Q: The target is a DUF2288 domain-containing protein from Burkholderiaceae.

Target sequence: MRSSPDRASRGVTIVYSIGRNDLSTIMTMEDANPSQLYAKLLGETAKIDWQDLERFFAQGKLLSVARDLDLVSVAEAIANDNSVVVTQWLSSGLVERMPAETAADYAARKPELWAVVVSPWVCVQERA

Starting minibinder: PSRLGIYYAFFLIAGKEFGGDEKPIREFAENLAKDMSPEEKKVLEKAFKMAMKEIRKLVKEAAQ

Modelled complex:
């Protein structure tokens, strides 16, 4: 089912609607932008080999995403500047700057990895 | 949209990871900045300064 009323923090990404009387623009942003952004990021999510990620690990740009999370939802929250939910994930370790032991494990095992770019980061998740 | 909050969160968590050692946190920030516009760098630098102030406070409190 679509849309949850407990979706991430509101207010930060809707700065352009302040001081305007364009209700159509506000409604369009609320209804279409989350859905369109999710679809865009989903379409940009790709299966990838570790050797193609290695340089981004060296630069500290890889984010490891726990298997229990929806990779695209994590990318969407970062793209929307939803710092509340991203802070929660970082604090719990469900999202983290990729640890060196994880990188070494991926280099050795070559598991199936999926990635999506939200500049400056690349969000990475191993599929079972 | 400003990413100040997200950058602050990443630096604060990195501070916990590195035991408050500024050098690895600064290296992380410098690597993120390499491909940023001057405007994005200003936001990143502000977040770094804010986070380092908080990290130093937390380290001092933990030593008490």
């Amino acid at each position: 089912m679509r849309s949850s009323p407990d979706r991430a923090s509101r207010g930060v990404t809707i700065v352009y609607s302040i001081g305007r009387n364009d209700l159509s623009t506000i409604m369009t942003m609320e209804d279409a932008n989350p859905s369109q952004l999710y679809a865009k990021l989903l379409g940009e999510t790709a299966k990838i080999d570790w050797q193609d990620l290695e340089r981004f690990f060296a630069q500290g740009k890889l984010l490891s995403v726990a298997r229990d999370l929806d990779l695209v939802s994590v990318a969407e929250a970062i793209a929307n500047d939803n710092s509340v939910v991203v802070t929660q994930w970082l604090s719990s370790g469900l999202v983290e700057r990729m640890p060196a032991e994880t990188a070494a494990d991926y280099a050795a095992r070559k598991p199936e990895l999926w990635a999506v770019v939200v500049s400056p980061w690349v969000c990475v998740q191993e599929r079972a | 949209p400003s990413r100040l909050g997200i950058y602050y969160a990443f630096f604060l968590i990195a501070g916990k990871e590195f035991g408050g050692d500024e050098k690895p946190i600064r290296e992380f920030a410098e690597n993120l900045a390499k491909d940023m516009s001057p405007e994005e760098k200003k936001v990143l630098e502000k977040a770094f300064k804010m986070a380092m102030k908080e990290i130093r406070k937390l380290v001092k409190e933990a030593a008490q």

Every structure and outcome here is a computed prediction, not a laboratory measurement.

How does the variant with binder replacements F10L and E17D fare against the starting design?

A: It is predicted to fare worse, so the start remains the incumbent, the best design so far. In the binder's first helix, F10 rests against target L63, L90 and W121, while E17 forms a salt bridge with target R97. Both new side chains are smaller and may fall short of those partners, but the variant has no reliable pose to confirm it.

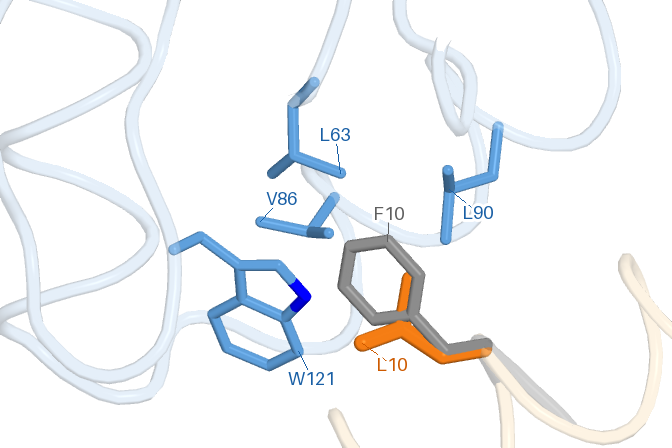
F10L is overlaid on the earlier pose, with the old side chain gray, the new one orange, and target L63, V86, L90 and W121 blue. These views use one predicted model apiece and draw its polar contacts as dashes; only those that persist from model to model count as bonds in the text.

Q: Do P1H and I6N make a better or a worse binder?

A: A worse one, by prediction. Binder P1, in a loop, has no steady target contact, whereas I6, in the first helix, nestles among target I78, D81, S83 and W121. Polar asparagine may suit this partly greasy site poorly, though the variant's placement is uncertain and the replacements cannot be judged separately.

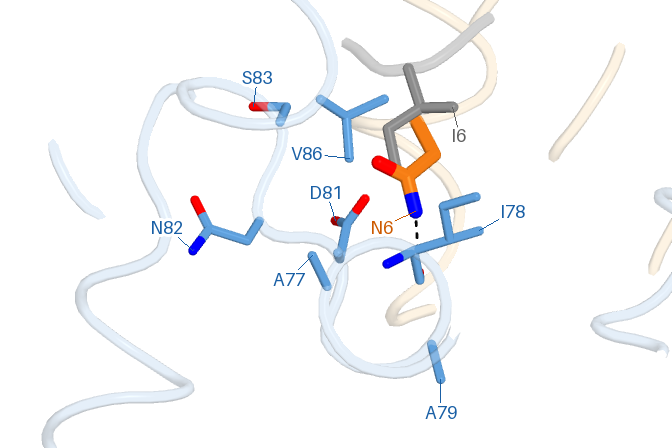
I6N is shown with target residues including I78, D81, S83 and V86.

Q: Is the variant with I6Y and L32W a stronger binder?

A: No, it is predicted to be weaker. Binder L32, in the second helix, lies against target P120 and W121, and binder I6 also touches that tryptophan. Two bulky rings could crowd the area, but no dependable pose shows whether either does.

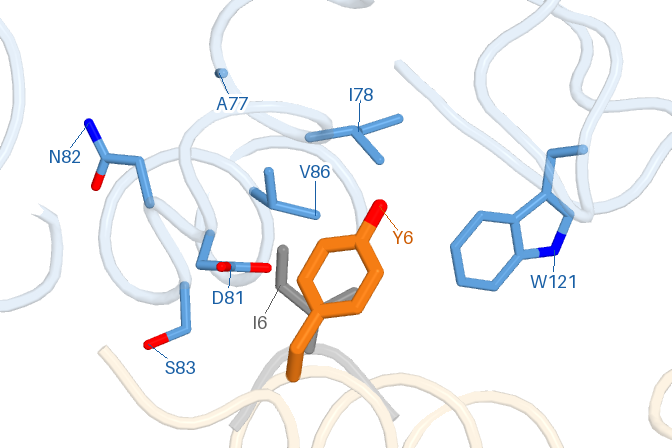
I6Y is overlaid on the earlier pose near target I78, D81, S83 and W121.

Q: Would you expect F10K with E17Q to destabilise the complex?

A: Yes, it is likely destabilised, and its geometry is unresolved. Lysine brings a charge to the binder position facing nonpolar target L63, L90 and W121, while glutamine removes the charge that pairs with target R97. Either could account for the loss.

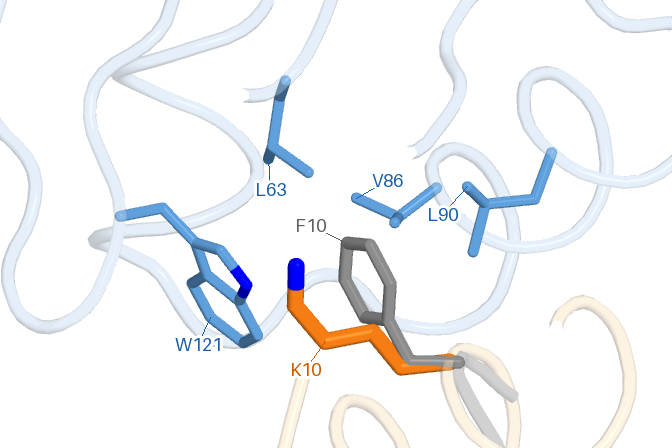
F10K is overlaid on the earlier pose beside target L63, V86, L90 and W121.

Q: How does G5S with L32I compare with the incumbent?

A: It fares worse in the prediction, with no trustworthy placement. Binder G5, in the first helix, only grazes target S83, and serine adds bulk there. Isoleucine branches closer to the backbone than leucine and may fit target P120 and W121 less well. Their separate effects are unknown.

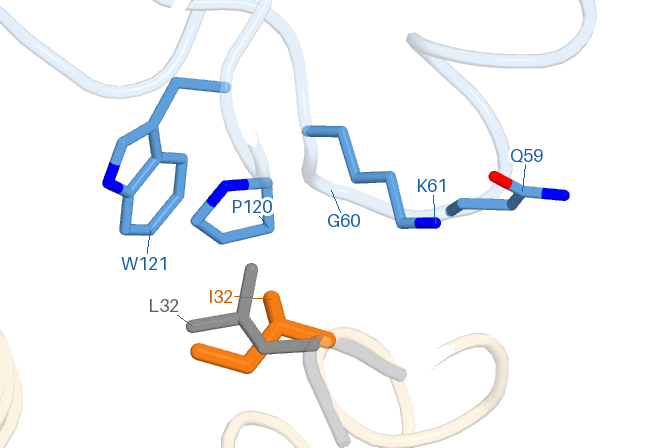
L32I is shown with target Q59, G60, K61, P120 and W121.

Q: Does I6V turn this into a better or a worse binder?

A: A far better one, as modelled, and it becomes the incumbent. Valine keeps the contacts with target I78, D81, S83 and W121 and adds V86. The backbones of binder G5 and V6 now hydrogen-bond to target D81, and binder R3 meets target A79. Losing one carbon plausibly lets the start of the helix settle closer.

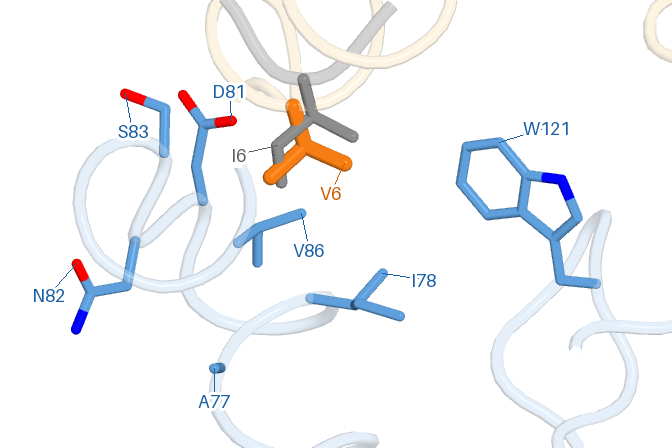
I6V is shown among target I78, D81, S83, V86 and W121.

Q: Is the V6P variant a stronger binder?

A: No, predicted binding is far weaker, and no clear pose emerges. Proline lacks a backbone amide hydrogen, so it probably forfeits the hydrogen bond that binder V6 makes to target D81.

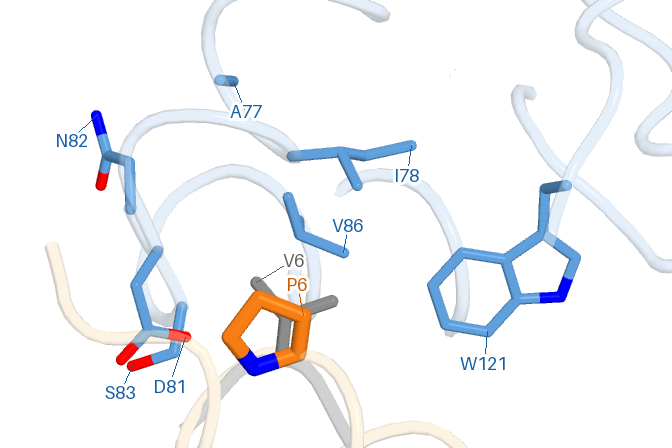
V6P is overlaid on the earlier pose near target I78, D81, S83 and W121.

Q: Would V6M destabilise the complex?

A: Yes, a large destabilisation is expected. Methionine is nonpolar but longer than valine, and it may overfill the space between target I78, V86 and W121. The variant's position is too uncertain to verify that.

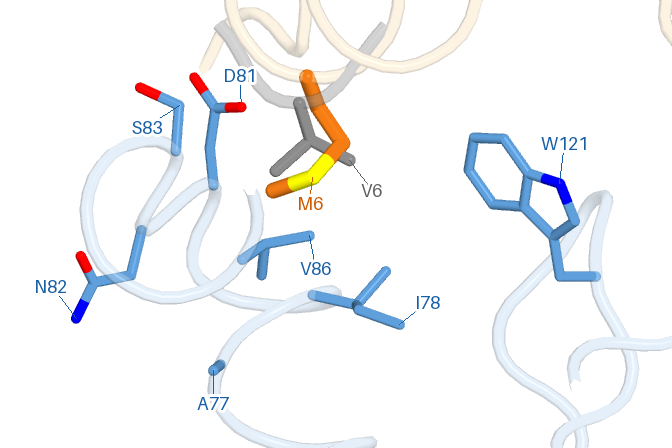
V6M is shown with target I78, D81, S83, V86 and W121.

Q: How does V6A fare against the incumbent?

A: Far worse, according to the prediction, and without a settled pose, so valine stays. Alanine presumably leaves too much empty space beside target I78, V86 and W121. The site appears to need a particular size and shape.

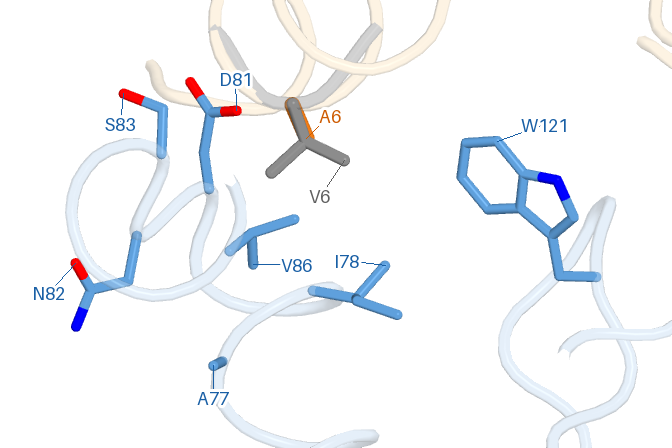
V6A is overlaid on the earlier pose near target I78, D81, V86 and W121.

Q: Does G5E make the binder better or worse?

A: Much worse, as computed. The glutamate hydrogen-bonds to target S83, but binder positions 5 and 6 lose their backbone bonds to target D81. Binder V6 also leaves target I78, and binder R3 leaves target A79. New contacts, including a salt bridge from binder R3 to target D81, do not compensate, which suggests that the seating of the backbone matters more.

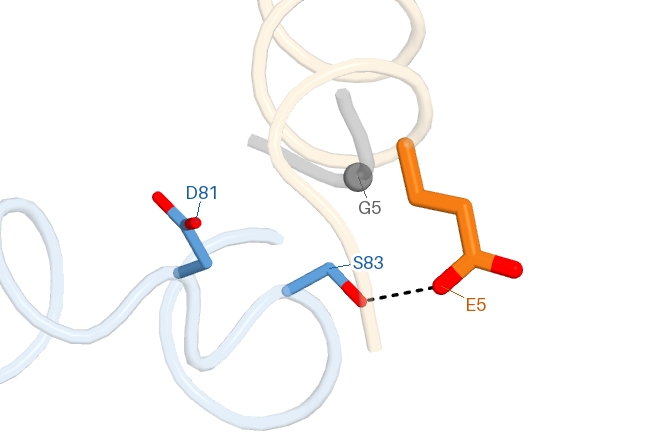
G5E is shown beside target D81 and S83.

Q: Is the variant with L32S and E40D stronger?

A: No, it is predicted to bind far more weakly. Serine still touches target P120 but loses W121. Binder V6 also loses that tryptophan and binder A9 loses target T87, although binder F10 gains target I78. Position 40, in the binder's third helix, has no steady contact either way, so L32S is the likelier cause, though it is not isolated.

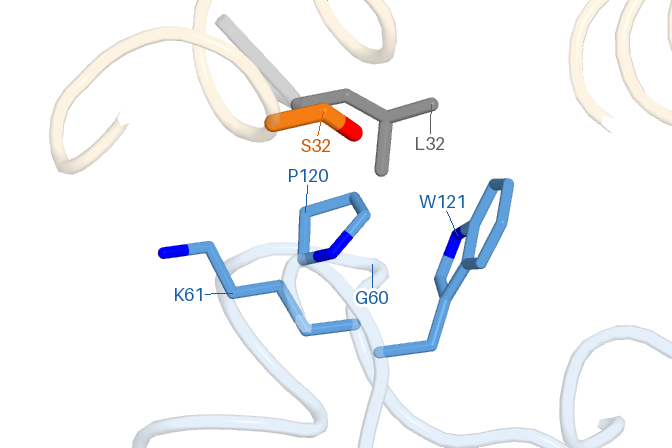
L32S is shown with target G60, K61, P120 and W121.

Q: Would you expect R3E to destabilise the complex?

A: Yes, the predicted loss is large. From its loop, binder R3 leans on target A79 and hydrogen-bonds to the backbone of target S119. Glutamate is shorter, cannot donate that bond, and may be repelled by target D81, though the variant cannot be placed with confidence.

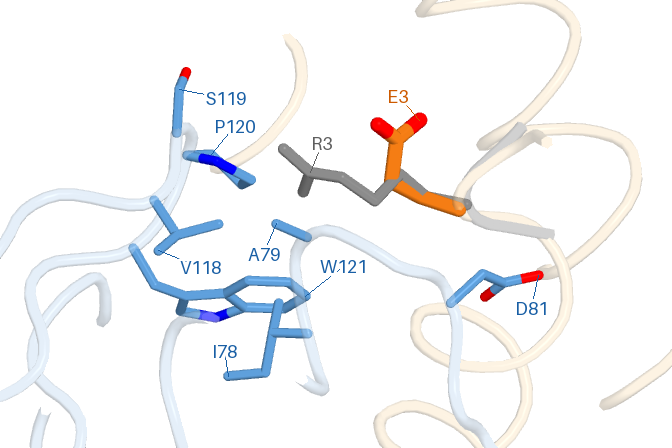
R3E is overlaid on the earlier pose near target A79, D81 and S119.

Q: How does A9L compare with the incumbent?

A: It is predicted to fare far worse. Binder A9, in the first helix, sits against target T87. Leucine may be too large for that gap and prop the helix away, but there is no reliable pose to show it.

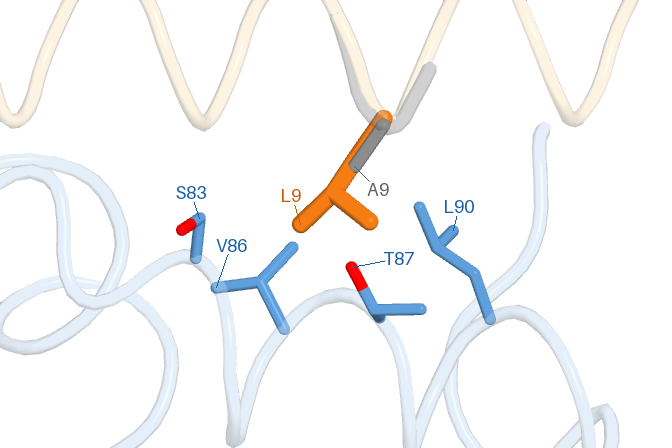
A9L is overlaid on the earlier pose beside target S83, V86, T87 and L90.

Q: Does I13T give a better or a worse binder?

A: Neither; predicted binding stays comparable, and the incumbent is kept. Both residues touch target L90 from the first helix, so the full nonpolar bulk of isoleucine seems unnecessary here.

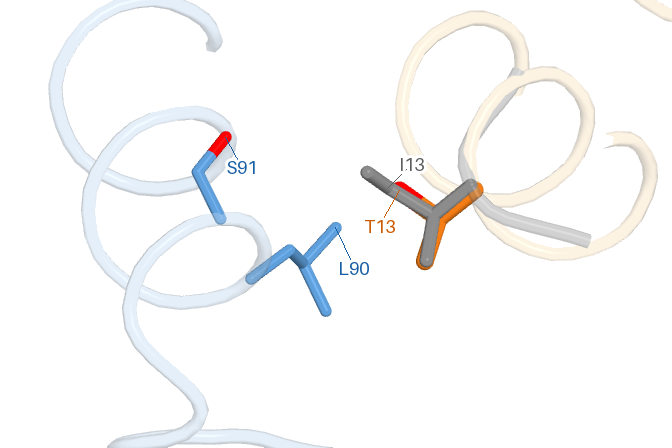
I13T is shown beside target L90 and S91.

Q: Is the F28Y variant a stronger binder?

A: Yes, it is predicted to be stronger, and F28Y joins I6V in the incumbent. The ring, on the binder's second helix, still lies against target R97, while its new hydroxyl hydrogen-bonds to target W121. Adding that bond while preserving the packing probably explains the gain.

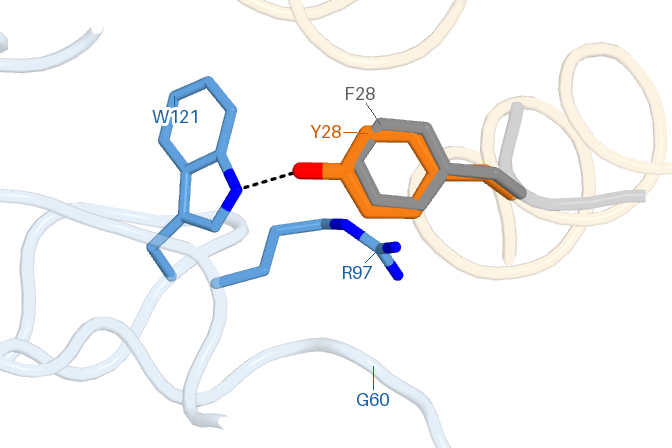
F28Y is shown with target G60, R97 and W121.

Q: Would I13A with K34E destabilise the complex?

A: No, it is predicted to be stabilised, and both replacements carry forward. Binder K34, in the second helix, has no steady partner, whereas glutamate forms a salt bridge with target K61. Alanine still touches target L90, binder F10 gains target I78 and V86, and binder E17 now packs against target R97. The charge pairing, closer seating over alanine, or both could be responsible.

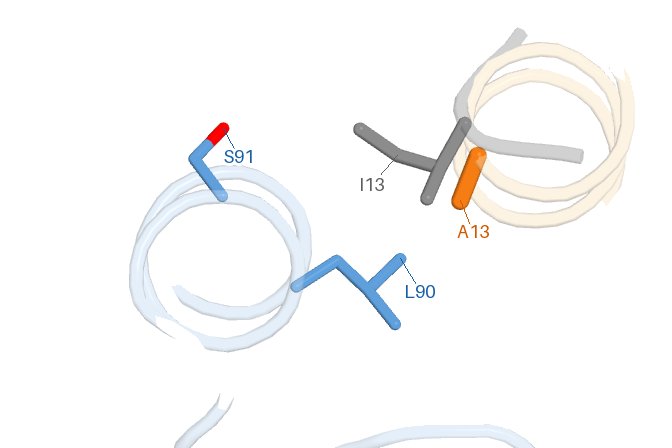
I13A is shown beside target L90 and S91.

Q: How does F10M with N31D fare against this incumbent?

A: About equally in the prediction, so neither is kept. Methionine holds target L63, L90 and W121 but loses I78 and V86. In the second helix, aspartate still touches target Q59 but lacks asparagine's hydrogen bond to its backbone. Binder Y7 gains target P120, while binder R3 loses target D81. The contacts do not clearly explain the even outcome.

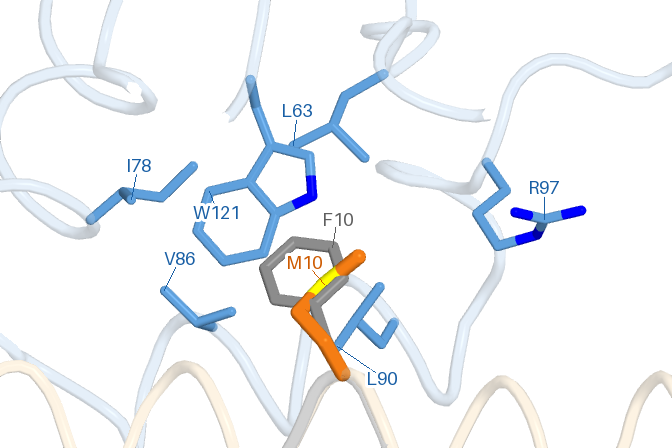
F10M is shown among target L63, I78, V86, L90, R97 and W121.

Q: Which design ranks best overall?

A: The one carrying I6V, I13A, F28Y and K34E. It is predicted to bind far better than the start, with a confidently modelled interface.

Its sequence: PSRLGVYYAFFLAAGKEFGGDEKPIREYAENLAEDMSPEEKKVLEKAFKMAMKEIRKLVKEAAQ

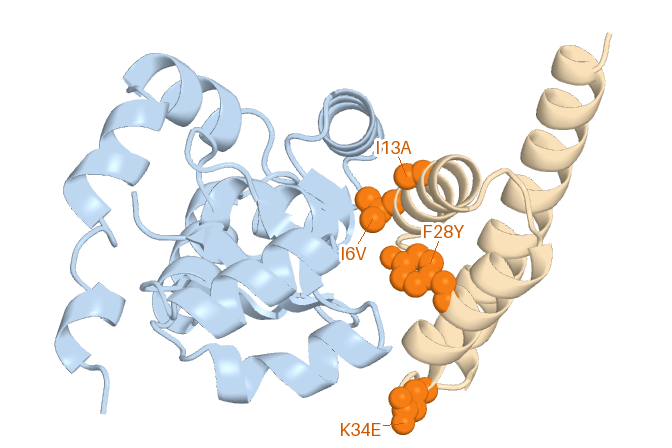
The final complex is shown with the target pale blue, the binder pale orange, and side chains that differ from the start as orange spheres.

Q: What does this target want from a binder?

A: The predictions favor a snug nonpolar core around target W121, supplied by binder V6, Y7, F10 and L32. Position 6 is exacting: valine far outranks isoleucine, methionine, alanine and proline. Nearby, they favor glycine at 5 and alanine at 9, with the backbone at 5 and 6 free to bond to target D81. Position 13 tolerates smaller residues, and methionine appears acceptable at 10, at least alongside N31D.

Around that core, the favored design has matched polar partners: binder R3 for the backbone of target S119, binder Y28 for target W121, and binder E17 and E34 for target R97 and K61, respectively. The predictions argue against glutamate at binder positions 3 and 5 and against bulk at 9. They also discourage leucine or lysine at 10, shortening or neutralising E17, and replacing L32, though that evidence comes only from paired replacements.